The starting design was an antibody Fv that sat against a mostly helical face of a MafI family immunity protein from Alteromonadales.

The target sequence: MSTTEKWKLISEELLAAYKLLPSDIKESDFGYSKEDFLHYLSVNELRLAMEELDGVMENNISPGVLFWEHMINAANLMNRPEHATKYERFKIAT

The starting design: VH: QVQLVQSGAEVKKPGSSVKVSCKASGGSIIKYYISWVRQAPGQGLEYLGYILPIYDATRYNQKFKGRVTITADKSTSTAYMELSSLRSEDTAVYYCARLRDSYLSDDNRAYWGQGTMVTVSS VL: DVVMTQSPLSLPVTLGQPASISCRSSQSLVNDLGENLLYWFQQRPGQSPRRLIYKASNRDSGVPDRFSGSGSGTDFTLKISRVEAEDVGVYYCMQSKTSILTFGQGTKLEIK

Predicted structure:
């Protein structure tokens, strides 16, 4: 799989997680936002996009198991085991 | 091929508002960032902000301090930019444009509208 | 804000001679994929801008091969190998790394 194809798959996982967000999101203490996530995705800042999306949820009830499964898939595709481990814990706590 | 067609020139008094439309033909705006850029006479390009219509996501240049509102009507594939509390220094040509890549499409060609002259004079 | 600085701001050129325009950004424009989020536009007199170059070095469809873009990180260059009369206009660089896009001041190319 080419580098470009891999980044496309990561983007697809992150966007799938984004679509599972509730319509009513409590504001992040650190300024994470849906809009910044979309921006980072649009410019292929995929690590920042992933971190932004998990930050958006900091003051919110878990969006569900499927959300964290997409986040785990993205982290694994990016070869970021620390992120994947963190998201596995969030999935289990759901 | 996509074409961005803007509404006609406007003459406005200070303190009023203007709303410029940008209609896409030959394609849809829904999955694309639609940007607004202005150019005062003899000056450079200045970014106002954007909308991504499918998610109703907007960002505005803070220079305008809440005077700019960008919206879209997905059913007519039309974007709008409204600038309120007009001043003489807002006299410019206003462009809509597709300037940013969208993950939602493989087509990332750039397009600019023809421009809309907005003149603010007492 | 990412500040984009062009030089020169005025560029008189003899027909058939090369032209070179510099653009510098206040921060790196490289994304995680290694792309440079830097773009070049041409605005002919009385017209809307037209994109010439995307992601620092890629020519848009229909752009003559005498136009080329190069550079990375914070320093970028647009070159015209042989200036023609139709190249008269203002050239802008633009970055898209931030949500609010910013343009260079413009370089006015004139035939002397």
């Amino acid at each position: 799989m080419s580098t470009t194809e891999k980044w496309k798959l990561i983007s697809e996982e992150l966007l799938a997680a984004y679509k599972l967000l509730p319509s009513d999101i409590k504001e992040s203490d650190f300024g994470y936002s849906k809009e910044d996530f979309l921006h980072y995705l649009s410019v292929n800042e995929l690590r920042l996009a992933m971190e932004e999306l998990d930050g958006v949820m900091e003051n919110n009830i878990s969006p569900g198991v499927l959300f964290w499964e997409h986040m785990i898939n993205a982290a694994n595709l990016m070869n970021r085991p620390e992120h994947a481990t963190k998201y596995e814990r969030f999935k289990i706590a759901t | 091929q996509v074409q961005l067609v803007q509404s006609g020139a406007e003459v406005k008094k200070p303190g009023s508002s203007v709303k410029v439309s940008c209609k896409a033909s030959g394609g849809s705006i829904i999955k694309y960032y639609i940007s607004w850029v202005r150019q005062a006479p003899g000056q450079g390009l200045e970014y106002l902000g954007y909308i991504l219509p499918i998610y109703d996501a907007t960002r505005y240049n803070q220079k305008f301090k809440g005077r700019v509102t960008i919206t879209a009507d997905k059913s007519t594939s039309t974007a709008y930019m409204e600038l309120s509390s007009l001043r003489s220094e807002d006299t410019a040509v206003y462009y809509c444009a597709r300037l940013r890549d969208s993950y939602l499409s493989d087509d990332n060609r750039a397009y600019w509208g023809q421009g809309t002259m907005v003149t603010v004079s007492s | 804000d990412v500040v984009m600085t062009q030089s020169p701001l005025s560029l008189p050129v003899t027909l058939g001679q090369p032209a070179s325009i510099s653009c510098r950004s206040s921060q790196s424009l490289v994304n995680d994929l290694g792309e440079n989020l830097l773009y070049w536009f041409q605005q002919r007199p009385g017209q809307s801008p037209r994109r010439l170059i995307y992601k620092a070095s890629n020519r848009d469809s229909g752009v003559p091969d005498r136009f080329s873009g190069s550079g990375s990180g914070t320093d970028f260059t647009l070159k015209i190998s042989r200036v023609e009369a139709e190249d008269v206009g203002v050239y802008y660089c633009m970055q898209s790394k931030t949500s609010i896009l910013t343009f260079g001041q413009g370089t006015k190319l004139e035939i002397k």

Binder residues are marked HC or LC, for heavy or light chain, and numbered sequentially along each chain. The HC loops covered target Leu15, Tyr18 and much of the stretch from Ser33 to Ser42, while the first LC loop met target Trp7 and Val43 through Arg47. All structures here were computed, and every outcome came from comparing predicted interfaces rather than from measurement.

The first candidate, LC D32K/K97L, was predicted to be a weaker binder than the starting baseline. LC Asp32 had packed against target Trp7 and Glu45, and the backbone of LC Lys97 had hydrogen-bonded to target His39. Lysine at LC 32 might have complemented target Glu45, but no reliable pose emerged.

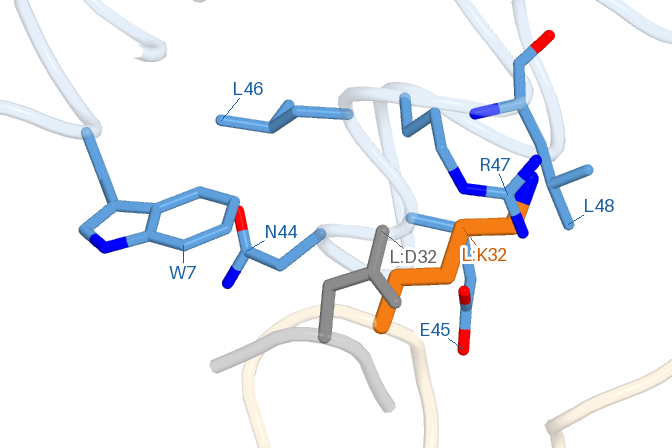
LC D32K overlaid on the earlier pose near target Trp7 and Glu45, with the old side chain gray, the new one orange and target residues blue. Each close-up shows one of several predicted models, with close polar atoms joined by dashes; the text follows the consensus of the predictions, so the two can differ.

Against the target, HC S102N/LC L33K performed worse than the baseline in the predictions. HC Ser102 had no steady contact, whereas LC Leu33 had rested on target Trp7 and Asn44. A charge may suit that aromatic neighbor poorly, though the new pose was uncertain.

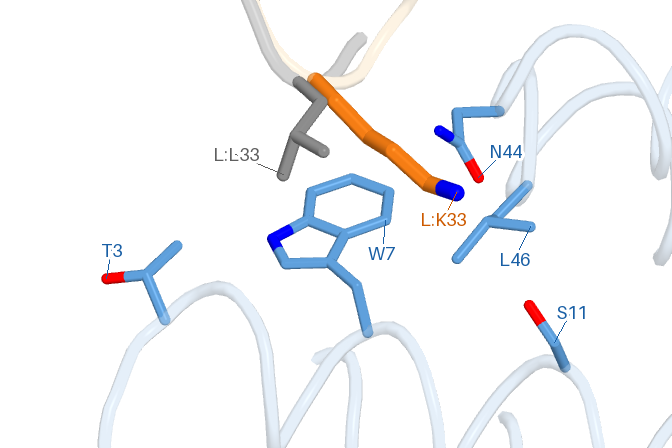
LC L33K overlaid on the earlier pose near target Trp7 and Asn44.

For HC R59Y, the predicted call was worse. The arginine had hydrogen-bonded to target Ser33, leaned on Glu35 and formed a salt bridge with Asp36. The candidate could not be placed reliably, plausibly because tyrosine offered this acidic patch no positive charge.

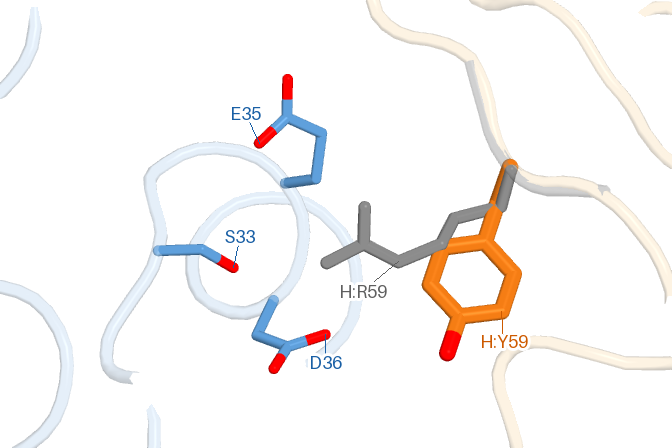
HC R59Y overlaid on the earlier pose near target Ser33, Glu35 and Asp36.

The HC Y33F/LC D32N candidate was modelled as a weaker binder than the baseline. HC Tyr33 had hydrogen-bonded to the backbone of target Leu38, and phenylalanine lacks the hydroxyl for that. LC 32 also lost its charge, and without a settled pose the effects were inseparable.

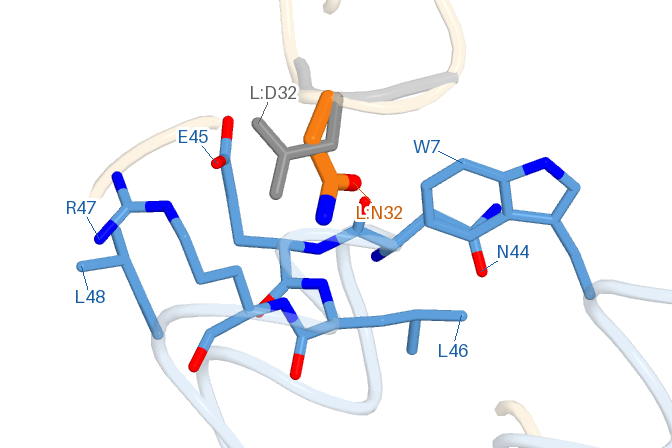
LC D32N overlaid on the earlier pose near target Glu45 and Arg47.

HC Y103A/D106W was predicted to perform worse than the baseline. Alanine removed a ring that had lain against target Ser11 and Leu15, while tryptophan added bulk where HC Asp106 had no steady contact. Either could have mattered, and the new contacts remained unclear.

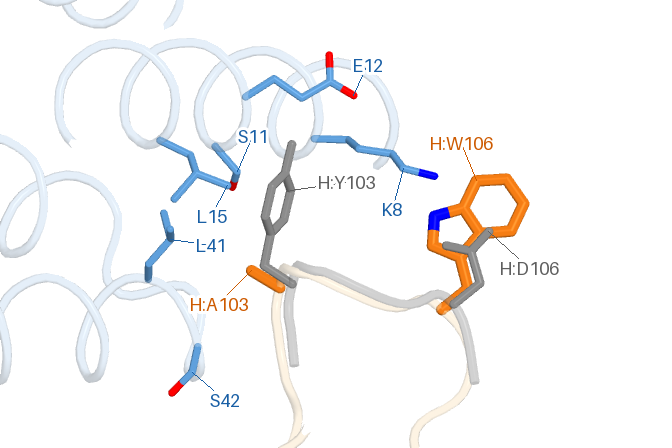
HC Y103A/D106W overlaid on the earlier pose near target Lys8, Ser11 and Leu15.

For LC D32N/K97Y, the computed call was worse. Asparagine removed the like charge beside target Glu45, and tyrosine replaced the lysine whose backbone had bonded to target His39. No dependable pose resulted, so any relief of repulsion was apparently insufficient.

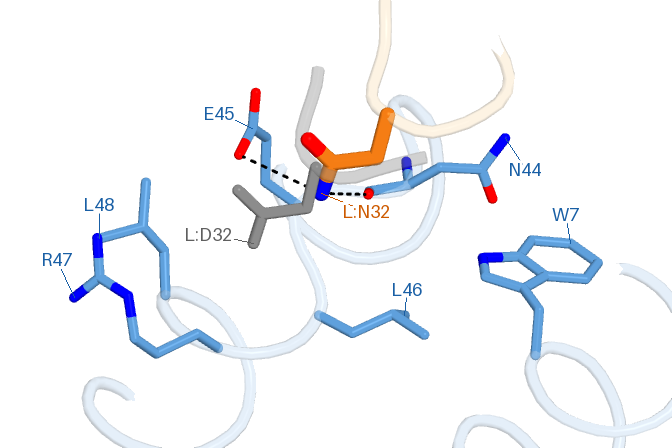
LC D32N beside target Trp7, Glu45 and Arg47.

The LC D32E candidate was predicted to be a stronger binder than the baseline, and took its place. Glutamate gave up target Trp7 and stayed near Glu45, but added a salt bridge with Arg47 and a hydrogen bond to the Leu46 backbone. Its extra reach probably helped in this setting. LC Ser99 also came to rest against target His39.

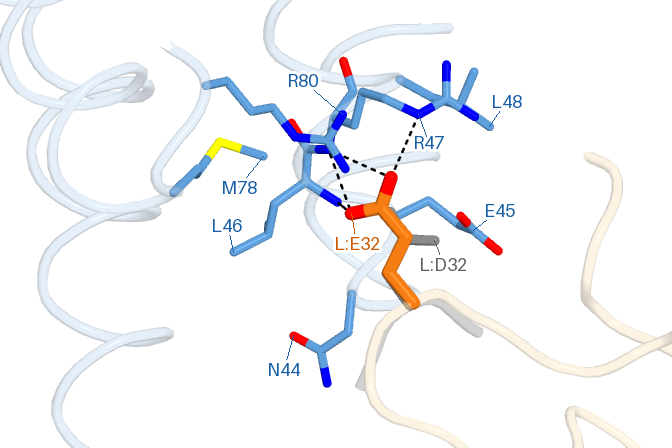
LC D32E beside target Glu45, Leu46 and Arg47.

Against the target, LC N31L/E32A performed far worse than this baseline in the modelling. LC Asn31 had hydrogen-bonded to the backbone of target Val43, and LC Glu32 to that of Leu46 and Arg47. Neither new side chain can form such bonds, which may explain the unsettled pose.

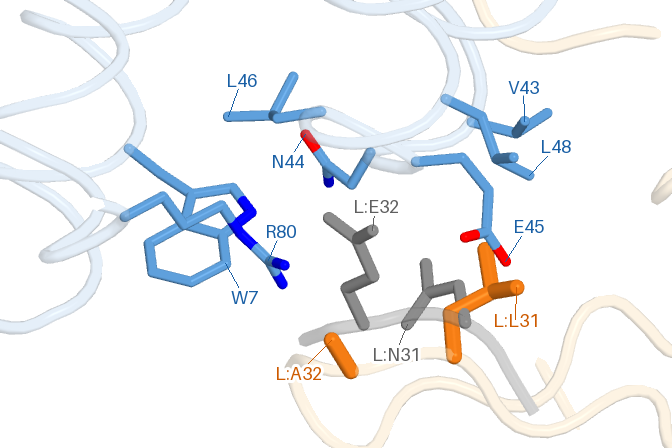
LC N31L/E32A overlaid on the earlier pose near target Val43 and Glu45.

For LC K97R, the predicted call was far worse. The lysine had bonded to target His39 through its own backbone, and arginine kept the charge, yet no trustworthy pose emerged. The contacts did not explain this sensitivity.

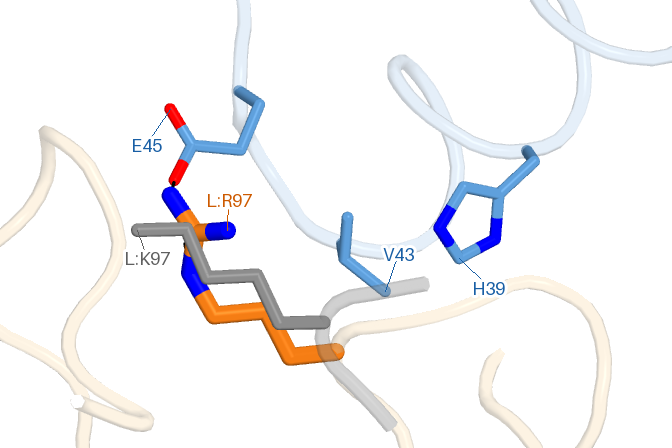
LC K97R beside target His39, Val43 and Glu45.

HC Y55F/T58I was computed to be a stronger binder than the baseline, and both replacements were kept. HC Tyr55 had touched target Tyr18 and Leu38; phenylalanine also engaged Leu15, plausibly fitting this hydrophobic patch better without a hydroxyl. HC 58 only grazed target Glu35 before and after.

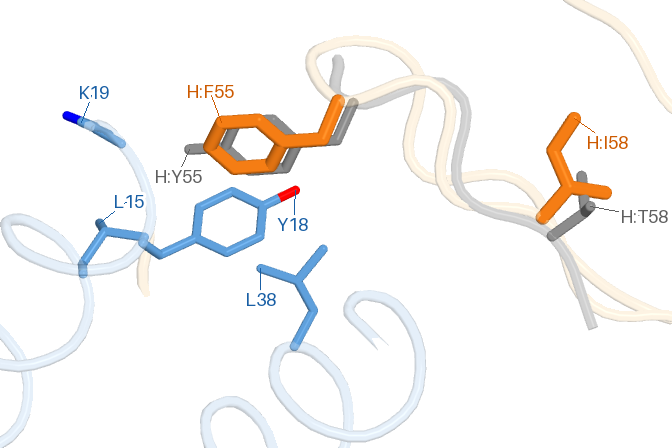
HC Y55F/T58I with target Leu15, Tyr18 and Leu38.

HC I29F/F55Y was predicted to perform worse than the baseline. Neither residue at HC 29 made steady contact, while restoring tyrosine at HC 55 lost the packing on target Leu15. That supported a preference for phenylalanine there, without isolating it.

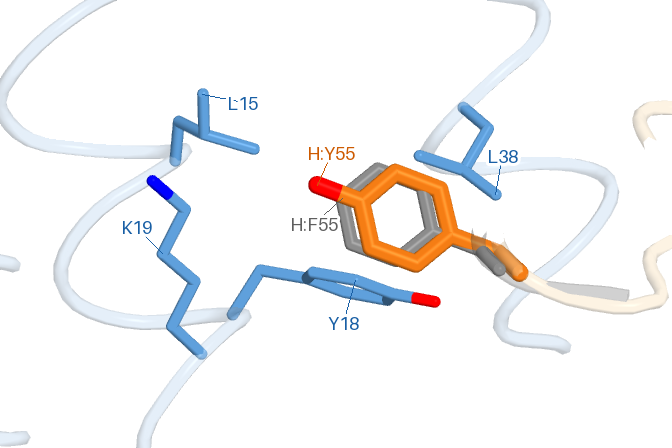
HC F55Y beside target Leu15, Tyr18 and Leu38.

The LC N31R/E32Y candidate was modelled as a far weaker binder than the baseline. Both original residues had hydrogen-bonded to the target backbone between Val43 and Arg47. Their bulkier successors may have fitted that stretch poorly, but the pose was too uncertain to tell.

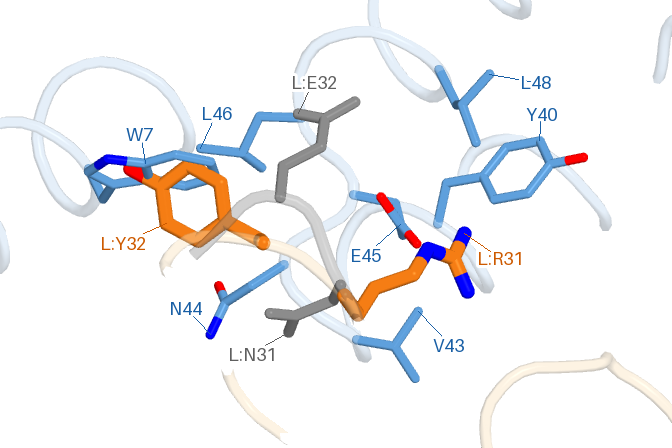
LC N31R/E32Y overlaid on the earlier pose near target Val43 and Glu45.

Against the target, HC F55I/LC K97R was expected to perform far worse than the baseline. It removed the ring lying on target Leu15, Tyr18 and Leu38, and gave no clear pose. Since LC K97R had been very costly alone, this said little about isoleucine.

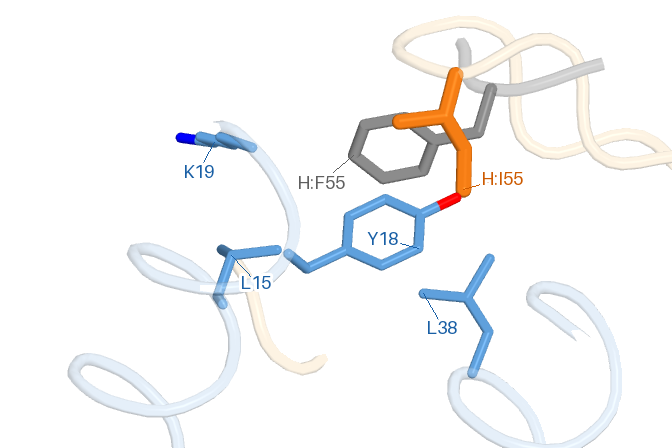
HC F55I beside target Leu15, Tyr18 and Leu38.

For HC Y103P/LC L33V, the predicted call was far better, and it became the baseline. HC Tyr103 had lain on target Ser11 and Leu15; proline instead met Leu41, while HC Leu104 took up target Leu15. Proline may have reshaped the loop to suit this nonpolar surface. LC Val33 retained target Trp7 and Asn44, and the gain came although LC Glu32 lost its salt bridge.

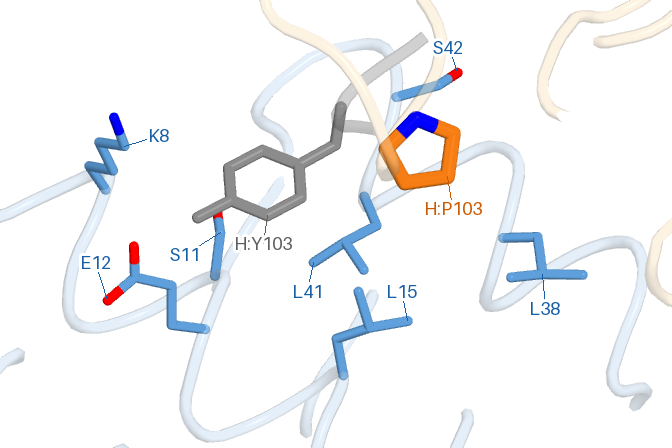
HC Y103P beside target Ser11, Leu15 and Leu41.

LC E32D/V33L was no different from the baseline, or nearly so, in predicted binding, and was not adopted. Aspartate kept target Glu45 but lost Leu46 and Arg47, while leucine touched the same residues as valine. This suggested that glutamate's reach now mattered less, and that the preceding gain owed more to the proline.

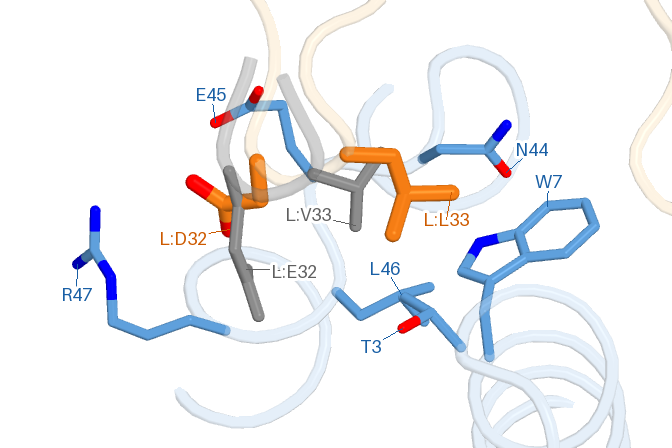
LC E32D/V33L beside target Trp7, Asn44 and Glu45.

Against the target, LC S96R performed worse than the baseline in the predictions. Serine had brushed target His39 and Val43, and arginine added only a faint touch on Ser42. It seemed to bring bulk and charge without finding a partner.

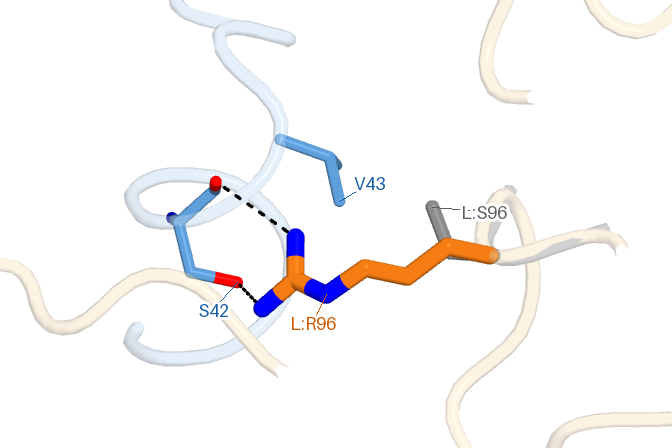
LC S96R beside target Ser42 and Val43.

For HC F55Q/I58Y, the computed call was far worse. A polar amide replaced the ring on target Leu15, Tyr18 and Leu38, and tyrosine enlarged a position that had skimmed Glu35. Lost hydrophobic packing was a plausible cause, with no reliable pose to confirm it.

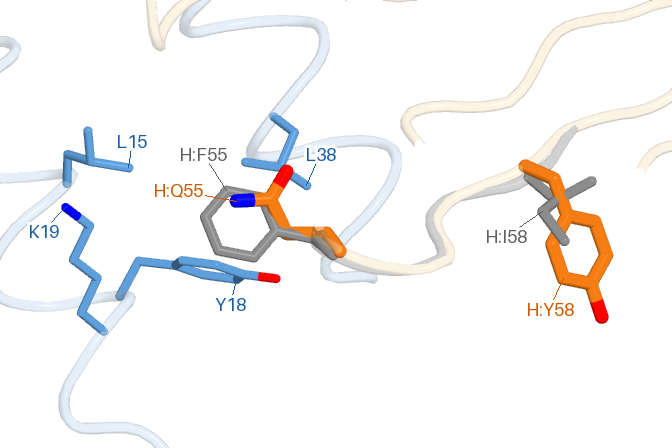
HC F55Q/I58Y overlaid on the earlier pose near target Leu15, Tyr18 and Leu38.

The HC Y50G/R100V candidate was predicted to be a far weaker binder than the baseline. HC Arg100 had hydrogen-bonded to target His39, and HC Tyr50 had grazed target Glu35. Neither replacement held a steady contact, and HC Arg59 lost its bond to target Ser33. A new backbone bond from LC Ser96 to target His39 apparently could not compensate.

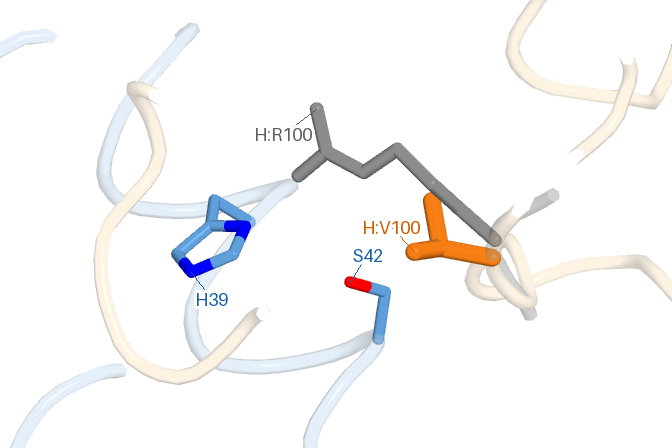
HC R100V with target His39 and Ser42.

The best design therefore carried HC Y55F/T58I/Y103P and LC D32E/L33V. It was predicted to bind far better than the start, with a confidently modelled interface.

Its sequence: VH: QVQLVQSGAEVKKPGSSVKVSCKASGGSIIKYYISWVRQAPGQGLEYLGYILPIFDAIRYNQKFKGRVTITADKSTSTAYMELSSLRSEDTAVYYCARLRDSPLSDDNRAYWGQGTMVTVSS VL: DVVMTQSPLSLPVTLGQPASISCRSSQSLVNEVGENLLYWFQQRPGQSPRRLIYKASNRDSGVPDRFSGSGSGTDFTLKISRVEAEDVGVYYCMQSKTSILTFGQGTKLEIK

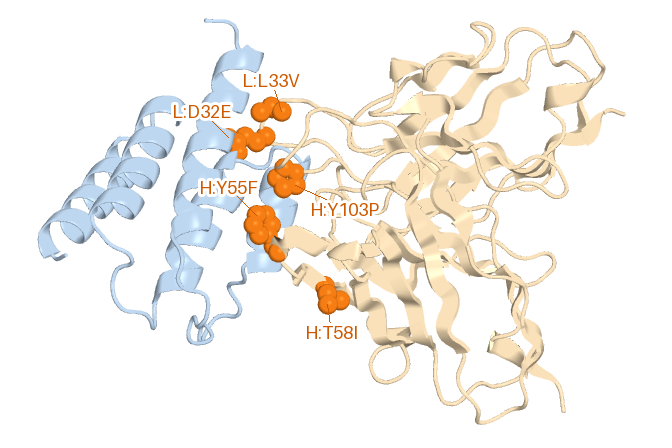
The final complex, with the target pale blue, the binder pale orange and the side chains that differ from the start as orange spheres.

For this target, the predictions favored nonpolar side chains on the helical face: phenylalanine at HC 55, proline at HC 103 and leucine at HC 104, together covering target Leu15, Tyr18, Leu38 and Leu41. Valine or leucine suited LC 33 against target Trp7, and LC Leu37 covered target Val43.

Around that packing, they favored complementary charges, with HC Arg59 at target Asp36 and HC Asp106 at target Lys8. They also favored keeping the hydrogen bonds of HC Tyr33, HC Arg100 and LC Asn31, along with an acidic residue at LC 32 and lysine at LC 97. They argued against tyrosine at HC 59 and arginine at LC 96 or 97 and, less firmly because those replacements came in pairs, against polar residues at HC 55 or LC 33 and bulky or nonpolar ones at LC 31 and 32.